# Mutating a nanobody at its interface with a VapC family toxin

The target is a bacterial VapC family toxin, the toxic partner in a type II toxin-antitoxin system. The binder is a nanobody, and its site on the toxin is a largely helical surface bordered by a strand and loops.

Target sequence: MSSYLLDSDVIISFLRGEDKTINLLEDLEKIAGVPATSPICIAEVQAGVKPGEEERTNNFLDSLKIYVLDRKIANKAGEYIREYKRKGVTLLLPDALIAATCTINNIPLATYNTKHYPMPEIKFVQSFLK

Starting nanobody sequence: EVQLVESGGGLVQAGGSLRLFCAASGFAVSDYSIAWLRQAPGKRREWVATIMVGGNTIYADSVKDRFTISRDNAKNTVSLQMNSLKPEDTAIYFCARLRPSGLPDRVSSAAYWGQGTQVTVSS

The two are predicted to dock like this:
């Protein structure tokens, strides 16, 4: 069963009730794909939760598969940061960890912010691209 | 092929207990929120209980503290332990896989369900 990883911006857009993101996620669910996320994305979403939003936020996050961060993913993230630094590109650690999660698990990334992921091996869920 | 097969229904006296089982195939029960729904004769289908991907559980007020939903990932099953049964618990019980984007306590969030198992509670 194939999975796809939801970046923080996609999760936040869904929780805000943005119709485009709601419809895109519903369409992906129809193809029997398993929506997933990273602990990094969970932390970013939780950091922005306002009073009264906790239940809705936790209900959605609780519905997602979680790809835990392990040594292989951490090593790959460090390799990405080092490689792209040599190319003059600064990758932030959260972005490198998200990218490494996708690479190690061979799953596409659903994000509106593709510029954060310059790696050619990162596959994007096409319907989210602008 | 996604399938859910409910079992364990039957006739039981008020105050008794019954355990329902849901066998899933075509997907891992650990990857989705799984709910029990029920439909009493002449009534709309209603939500009973949900177990979420992470293992958290929630219950309808009418069954809280009497029913327990649990999951066995190795057997790929979900079960519903029903204690202190009442005649108003009489219904066909369905096991359902919920849409991840749907609310966990809504019938409308169910994407797939089985044929159901009859529970009849006599007074």
């Amino acid at each position: 069963m194939s999975s796809y990883l939801l970046d923080s911006d996609v999760i936040i857009s869904f929780l805000r009730g943005e119709d485009k993101t709601i419809n895109l996620l519903e369409d992906l669910e129809k193809i029997a794909g398993v929506p997933a996320t990273s602990p990094i994305c969970i932390a970013e979403v939780q950091a922005g939760v306002k009073p009264g939003e906790e239940e809705r936020t936790n209900n959605f996050l609780d519905s997602l598969k979680i790809y835990v961060l392990d040594r292989k993913i951490a090593n790959k993230a460090g390799e990405y940061i080092r490689e792209y630094k040599r190319k003059g590109v600064t990758l932030l650690l959260p972005d490198a960890l998200i990218a490494a999660t996708c690479t190690i698990n061979n799953i596409p990334l659903a994000t509106y912010n593709t510029k954060h992921y310059p790696m050619p091996e990162i596959k994007f869920v096409q319907s989210f691209l602008k | 092929e996604v399938q859910l097969v409910e079992s364990g229904g039957g006739l039981v006296q008020a105050g008794g207990s019954l355990r329902l089982f849901c066998a899933a195939s075509g997907f891992a029960v650990s990857d989705y929120s799984i709910a029990w729904l029920r439909q009493a004769p002449g009534k709309r289908r209603e939500w009973v209980a949900t177990i979420m991907v992470g293992g958290n559980t929630i219950y309808a007020d009418s069954v809280k503290d009497r029913f327990t939903i649990s999951r066995d990932n190795a057997k790929n099953t979900v079960s519903l332990q029903m204690n202190s049964l009442k005649p108003e618990d009489t219904a066909i019980y369905f096991c359902a896989r919920l849409r991840p984007s749907g609310l966990p306590d809504r019938v409308s969030s169910a994407a797939y369900w089985g044929q159901g198992t009859q529970v009849t509670v006599s007074s």

Residues are numbered sequentially along each chain, not by an antibody scheme. All structures and outcomes here are computed rather than measured.

The starting nanobody uses all three of its binding loops, or CDRs. In CDR1, Asp31 and Tyr32 rest on target Val34, and Tyr32 also touches target Met1. In CDR2, Met52, Val53 and Asn56 gather around target Asp62. In CDR3, Arg99 forms a salt bridge with target Glu26, Pro100 and Ser101 lie among target Phe14, Glu29 and Pro35, and Pro104 meets target Asn59.

Each trial mutates the template, meaning the best design so far, and is compared with it.

## Trial 1: methionine in place of Pro100

With methionine in place of Pro100 in CDR3, predicted affinity is much lower. The proline sits against target Glu29 and Pro35, and its backbone hydrogen-bonds to target Ser63. The variant has no reliable modelled pose, so its contacts are unknown. Proline's ring restrains the backbone, and a flexible methionine may hold the loop less well.

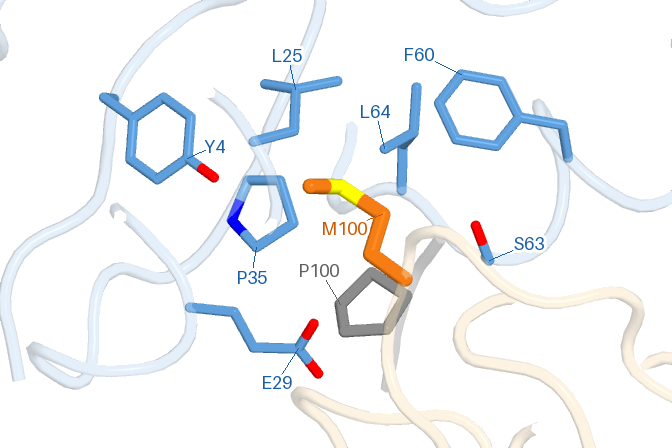
Methionine in place of Pro100 near target Glu29, Pro35 and Ser63, with the old side chain gray, the new one orange and target residues blue. The close-ups each come from a single predicted structure, whose polar contacts are dashed; a bond that most other predictions lack is treated as absent in the text.

## Trial 2: leucine in place of Met52

Leucine in place of Met52 in CDR2 ranks lower. The methionine lies against target Asp62, while the variant cannot be placed with confidence. Both side chains are hydrophobic, so the difficulty may lie in leucine's branched, less adaptable shape.

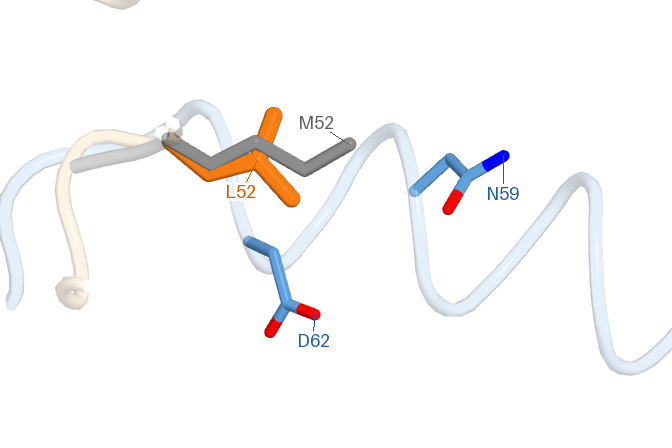
Leucine in place of Met52, beside target Asn59 and Asp62.

## Trial 3: tryptophan in place of Pro100, tyrosine in place of Ser101

Tryptophan in place of Pro100, together with tyrosine in place of Ser101, underperforms in silico. In the template, Ser101 touches target Phe14 and hydrogen-bonds to target Glu29 through both backbone and side chain. No dependable pose emerges for the variant. Adjacent aromatic rings may crowd this part of CDR3, but neither mutation can be blamed separately.

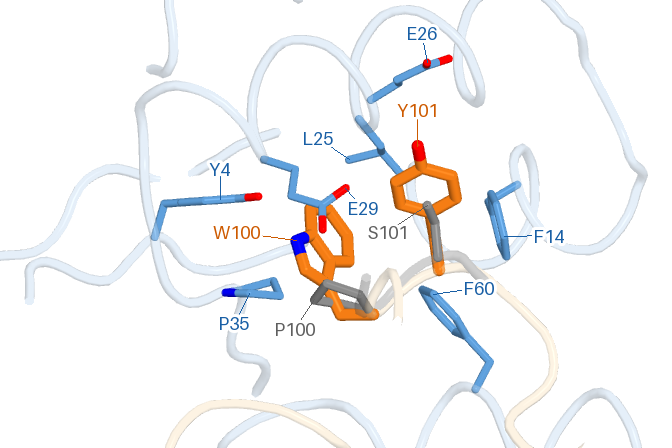
Tryptophan in place of Pro100 and tyrosine in place of Ser101, among target Phe14, Glu29 and Pro35.

## Trial 4: tyrosine in place of Phe27, serine in place of Gly54

Predicted affinity is much higher with tyrosine in place of Phe27 and serine in place of Gly54, and this variant becomes the template. Position 27 in CDR1 has no lasting target contact with either ring. In CDR2, Gly54 only grazes target Asp62, whereas serine packs against it and hydrogen-bonds to it, both backbone to backbone and through the side chain. Binder Asn56 also gains packing against that aspartate.

A small hydroxyl donor suits a carboxylate, so the contacts point to Ser54, although the paired mutations leave the credit unproven.

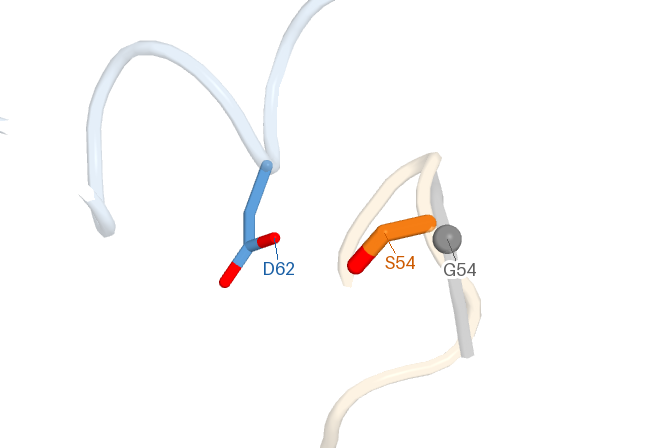
Serine in place of Gly54, next to target Asp62.

## Trial 5: threonine in place of Asn56, tyrosine in place of Pro104

The variant with threonine in place of Asn56 and tyrosine in place of Pro104 ranks far lower. Threonine keeps CDR2's hydrogen bond to target Asp62 but loses the asparagine's packing. In CDR3, proline's contact with target Asn59 gives way to a tyrosine that touches and hydrogen-bonds to target Arg56.

Binder Met52 gains contact with target Asn59, while binder Pro100 trades its backbone bond to target Ser63 for packing on Phe60 and Ser63. These scattered changes suggest a shifted fit that the new contacts do not repay.

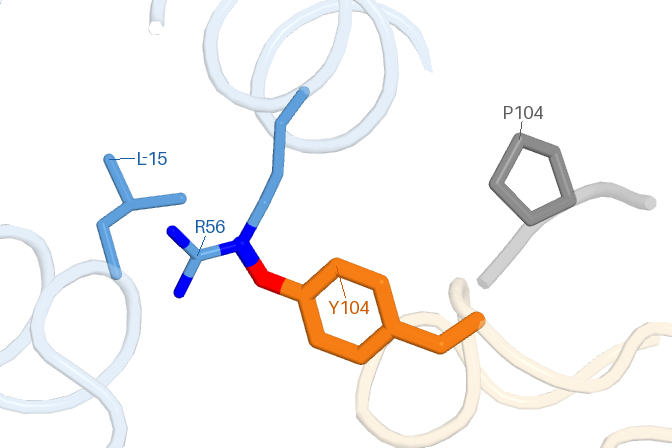
Tyrosine in place of Pro104 near target Leu15 and Arg56, with the old binder laid onto the new pose.

## Trial 6: tyrosines in place of Val53 and Ser54

Putting tyrosine in place of both Val53 and Ser54 lowers predicted affinity sharply. Both template residues pair their backbones with that of target Asp62, and Val53 also nestles against target Ser63 and Leu64. The variant's placement is uncertain. Backbone pairing requires a close approach, which large rings could obstruct.

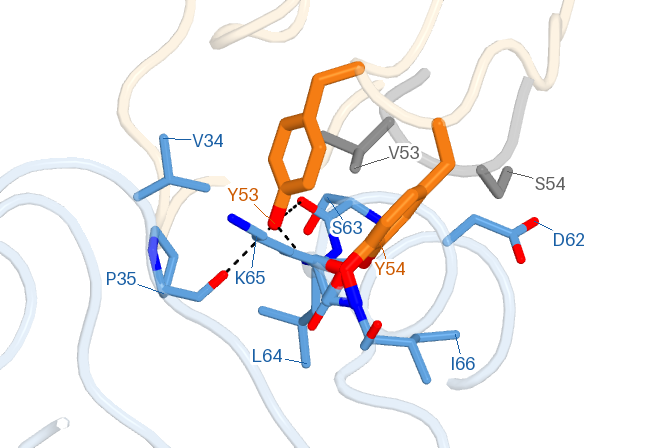
Tyrosines in place of Val53 and Ser54, along target Asp62, Ser63, Leu64 and Lys65.

## Trial 7: serine in place of Pro100

Serine in place of Pro100 underperforms the template in silico. It keeps the backbone bond to target Ser63 and adds backbone and side-chain hydrogen bonds to target Glu29, but proline's packing on Glu29 and Pro35 disappears. Binder Ser101 meanwhile lets go of Glu29 and bonds to target Glu26. The loop appears to pass its polar contacts between neighbours while giving up a nonpolar fit.

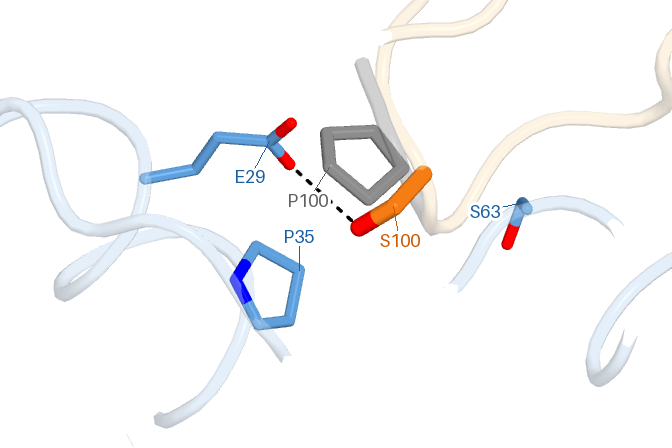
Serine in place of Pro100, with target Glu29, Pro35 and Ser63.

## Trial 8: lysine in place of Ile58

Lysine in place of Ile58 ranks higher and joins Tyr27 and Ser54 in the template. The isoleucine, at the edge of CDR2, makes no consistent contact with the target. Lysine hydrogen-bonds to target Asn59, probably because its long side chain carries a donor within reach of the amide.

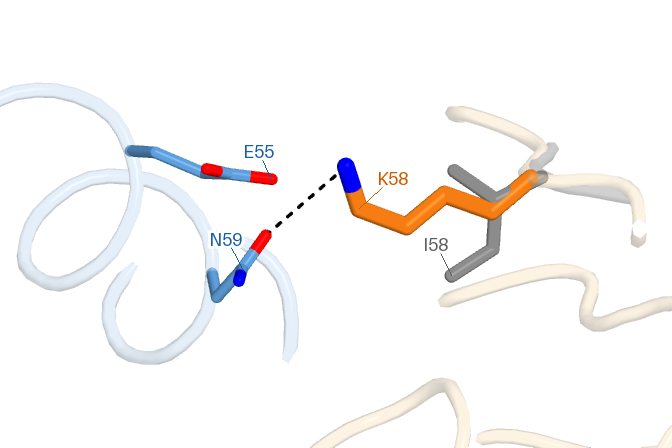
Lysine in place of Ile58, near target Glu55 and Asn59.

## Trial 9: tryptophan in place of Asp31, phenylalanine in place of Val53

Tryptophan in place of Asp31 and phenylalanine in place of Val53 together give much lower predicted affinity. In the current template, Asp31 touches target Val34 and forms a salt bridge with target Lys65, while Val53 lies along target Asp62 to Leu64. The variant yields no trustworthy pose. Tryptophan cannot supply the negative charge, and phenylalanine may crowd CDR2, so either could contribute.

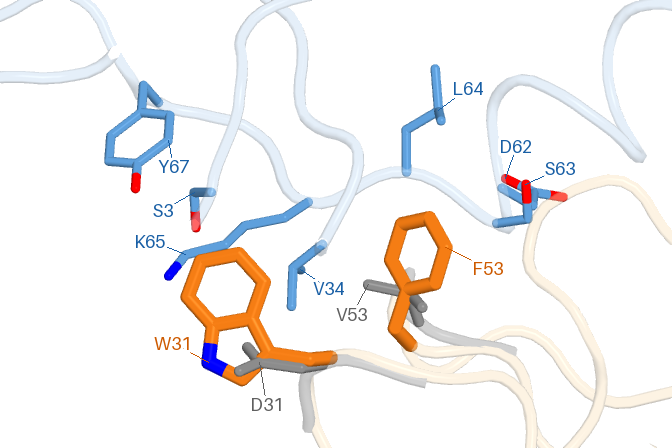
Tryptophan in place of Asp31 and phenylalanine in place of Val53 near target Val34, Asp62 and Lys65, with the variant laid onto the earlier design's pose.

## Trial 10: asparagine in place of Ser33

With asparagine in place of Ser33 in CDR1, the design outperforms the template in silico and replaces it. Serine scarcely reaches target Ser63, but the longer asparagine packs against it and hydrogen-bonds to it. Binder Met52 gains contact with target Asn59, and binder Pro100 loses its backbone bond to Ser63. The target serine thus changes partners, apparently to advantage.

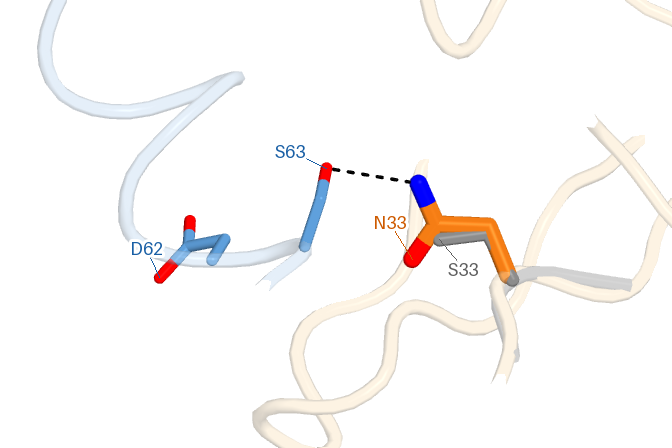
Asparagine in place of Ser33, beside target Asp62 and Ser63.

## Trial 11: glutamine in place of Tyr32, aspartate in place of Ser101

Combining glutamine in place of Tyr32 with aspartate in place of Ser101 ranks far lower. The tyrosine rests on target Val34, whereas glutamine only brushes Val34 and Met1. Aspartate still touches target Phe14, but it loses serine's hydrogen bonds to target Glu29 and brings a negative charge close to target Glu26.

Binder Pro100 also loses its packing on Glu29. Binder Arg97 gains a salt bridge with that glutamate and binder Tyr27 meets target Met1, but charge repulsion and lost packing plausibly outweigh these additions.

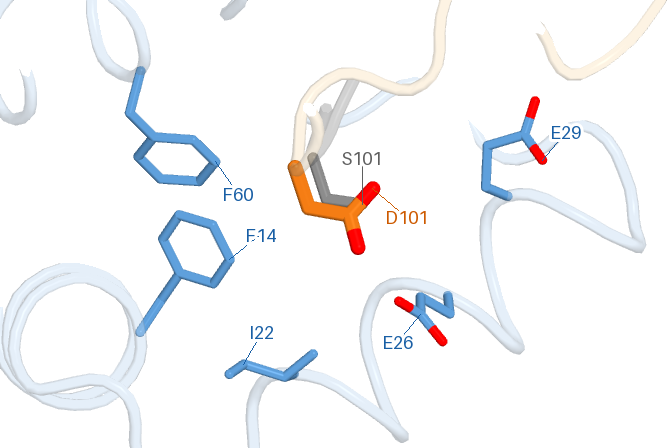
Aspartate in place of Ser101, among target Phe14, Glu26 and Glu29.

## Trial 12: threonine in place of Val53

Predicted affinity is lower with threonine in place of Val53. Threonine preserves the backbone pairing with target Asp62 and the packing on target Ser63 and Leu64, and adds a hydrogen bond to the Ser63 backbone. The contacts alone do not explain the decline. One possibility is that removing the hydroxyl from water costs more than its new bond returns.

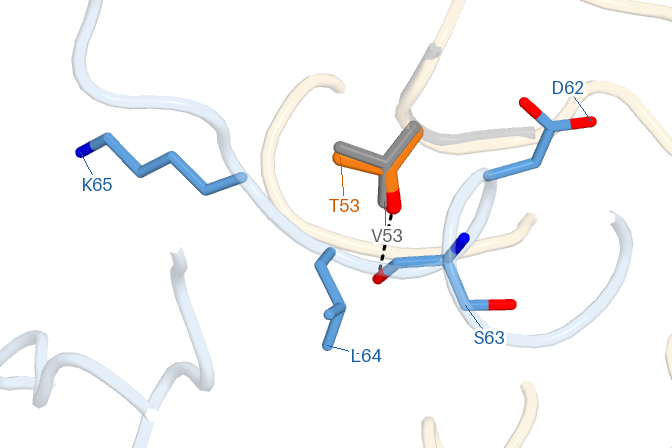
Threonine in place of Val53, against target Asp62, Ser63 and Leu64.

## Trial 13: phenylalanine in place of Asn33, threonine in place of Ser101

Phenylalanine in place of Asn33, paired with threonine in place of Ser101, underperforms by a wide margin in silico. The template residues hydrogen-bond to target Ser63 and Glu29 respectively, and the variant's pose is too uncertain to read. Phenylalanine has no polar group to offer Ser63, and threonine adds a branch beside the CDR3 backbone, but their effects cannot be separated.

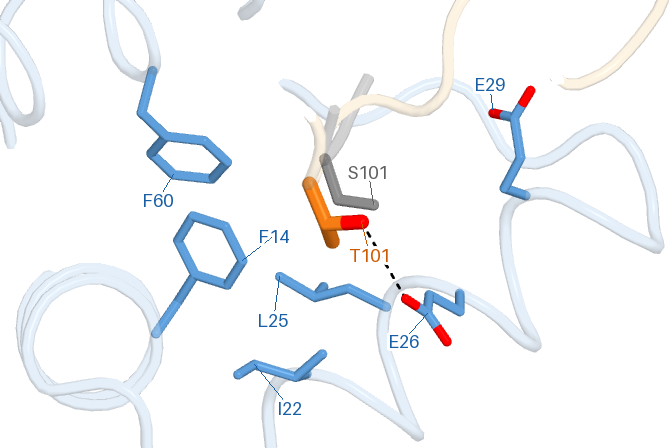
Threonine in place of Ser101, near target Phe14, Leu25 and Glu29.

## Trial 14: phenylalanine in place of Ser101

Phenylalanine in place of Ser101 leaves predicted affinity about the same, so the template keeps serine. The ring retains contact with target Phe14 and extends to target Leu6, Leu25, Glu29, Pro35 and Phe60, a largely hydrophobic pocket. The backbone bond to Glu29 survives, but the side-chain bond is gone.

Binder Arg99 gains salt bridges with target Glu26 and Glu29, while binder Asp31 loses its bridge to target Lys65. The gains and losses seem to cancel.

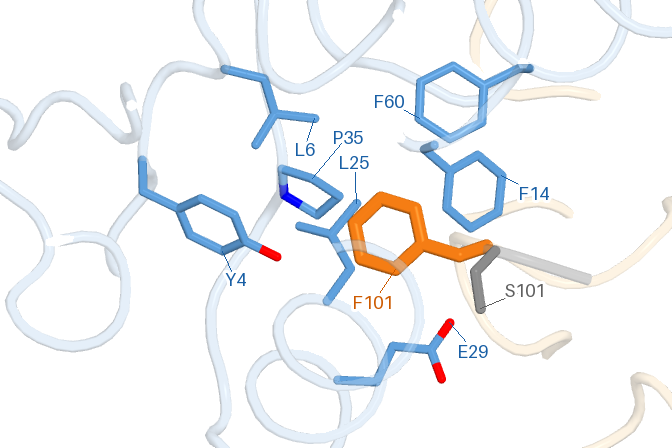
Phenylalanine in place of Ser101, among target Leu6, Phe14, Leu25, Pro35 and Phe60.

## Trial 15: histidine in place of Ser101

The design ranks lower with histidine in place of Ser101. Histidine touches target Phe14 and Leu25 and bonds to the Leu25 backbone, and binder Arg99 gains packing on target Glu29. Serine's hydrogen bonds to Glu29 are lost, however. This more polar ring appears to surrender them without matching phenylalanine's broad hydrophobic contact.

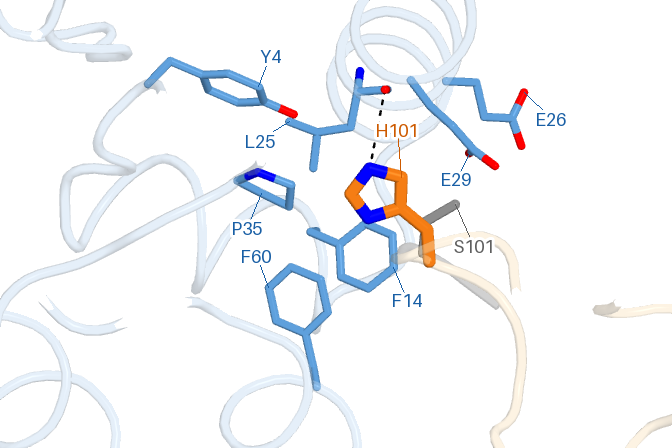
Histidine in place of Ser101, with target Phe14, Leu25 and Glu29.

## Trial 16: isoleucine in place of Val53, alanine in place of Pro100

Predicted affinity is far lower with isoleucine in place of Val53 and alanine in place of Pro100. Isoleucine makes the same contacts as valine along target Asp62 to Leu64. Alanine gives up proline's packing on target Glu29 and Pro35, instead touching target Ser63 and bonding to Glu29 through its backbone. Losing proline is a plausible cause, given the single mutations at that position, though isoleucine's extra bulk may also matter.

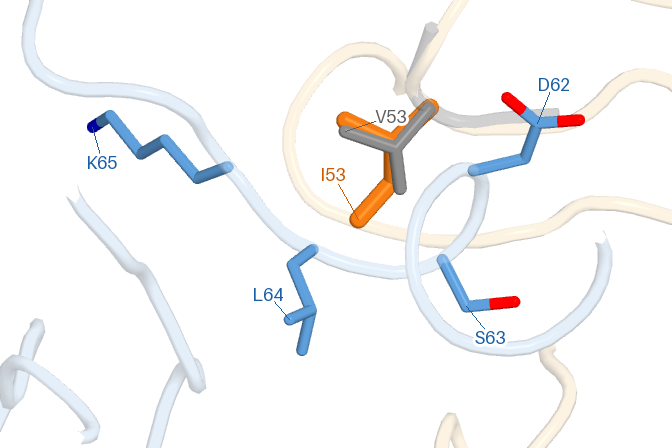
Isoleucine in place of Val53, alongside target Asp62, Ser63 and Leu64.

## Trial 17: aspartate in place of Asn33

Aspartate in place of Asn33 underperforms heavily in silico. Both residues touch and hydrogen-bond to target Ser63, so the contacts do not account for the difference. Their shapes are nearly identical, which makes charge the likely cause: a carboxylate is costly to bury and may be repelled by nearby target Asp62.

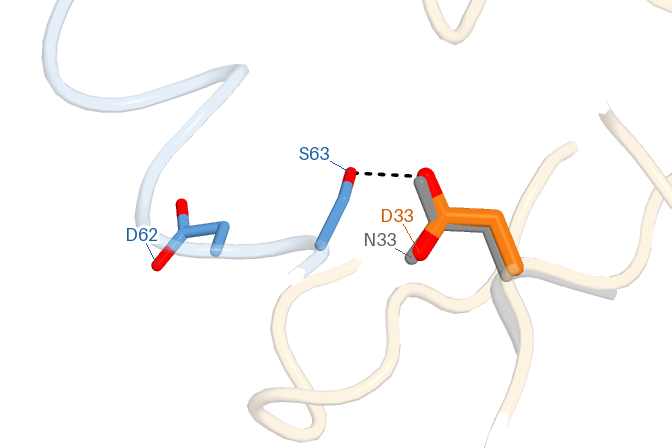
Aspartate in place of Asn33, next to target Asp62 and Ser63.

## Trial 18: arginine in place of Tyr27

Arginine in place of Tyr27 ranks about level with the template and is not carried forward. The tyrosine has no persistent target contact, whereas arginine touches target Ala32 and hydrogen-bonds to its backbone. Binder Tyr32 gains a bond to that backbone too. Such peripheral contacts may return little more than the cost of ordering a flexible side chain.

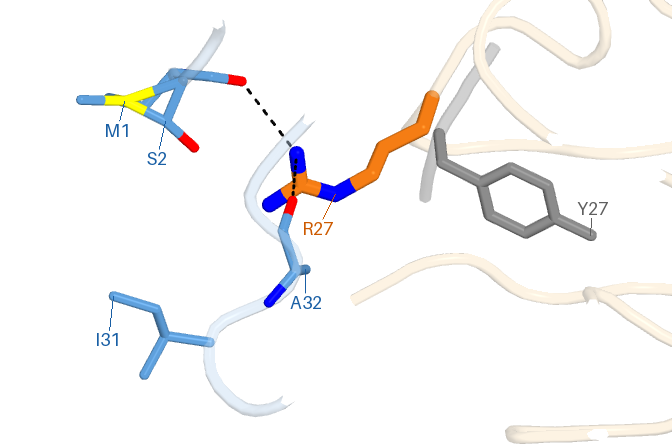
Arginine in place of Tyr27, near target Met1, Ile31 and Ala32.

## The final design

The best design in the series is the template from trial 10, which ranks far higher than the start and has a confidently predicted interface. It carries tyrosine in place of Phe27, asparagine in place of Ser33, serine in place of Gly54 and lysine in place of Ile58.

Final nanobody sequence: EVQLVESGGGLVQAGGSLRLFCAASGYAVSDYNIAWLRQAPGKRREWVATIMVSGNTKYADSVKDRFTISRDNAKNTVSLQMNSLKPEDTAIYFCARLRPSGLPDRVSSAAYWGQGTQVTVSS

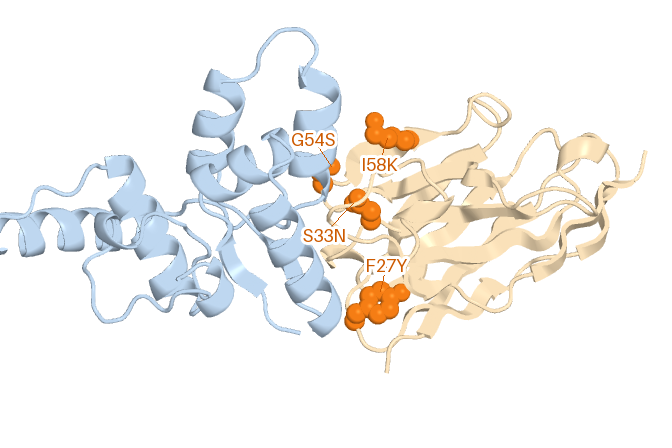
The whole final complex, with the target pale blue, the binder pale orange and the side chains that differ from the start as orange spheres.

## What this target wants from a binder

The predictions favor compact, neutral hydrogen-bonding residues around target Asp62 and Ser63, supplied by binder Asn33, Ser54 and Asn56. Beside them, they prefer a small nonpolar valine at binder position 53, a flexible methionine at 52 and a long donor such as lysine at 58 to reach target Asn59. Binder Asp31 and Tyr32 cover target Val34, with Asp31 also pairing with Lys65, although neither is tested alone.

In CDR3, the predictions favor proline at 100, against target Glu29 and Pro35. Binder position 101 accepts either a serine that bonds to Glu29 or a phenylalanine that fills the adjoining hydrophobic pocket, while histidine does less well.

They argue against negative charge at binder position 33 and, less certainly because the evidence comes from paired mutations, against negative charge at 101 or large rings at 33, 53 and 54. An added hydrogen bond does not by itself raise predicted affinity here, particularly when it comes at the expense of a well-seated nonpolar side chain.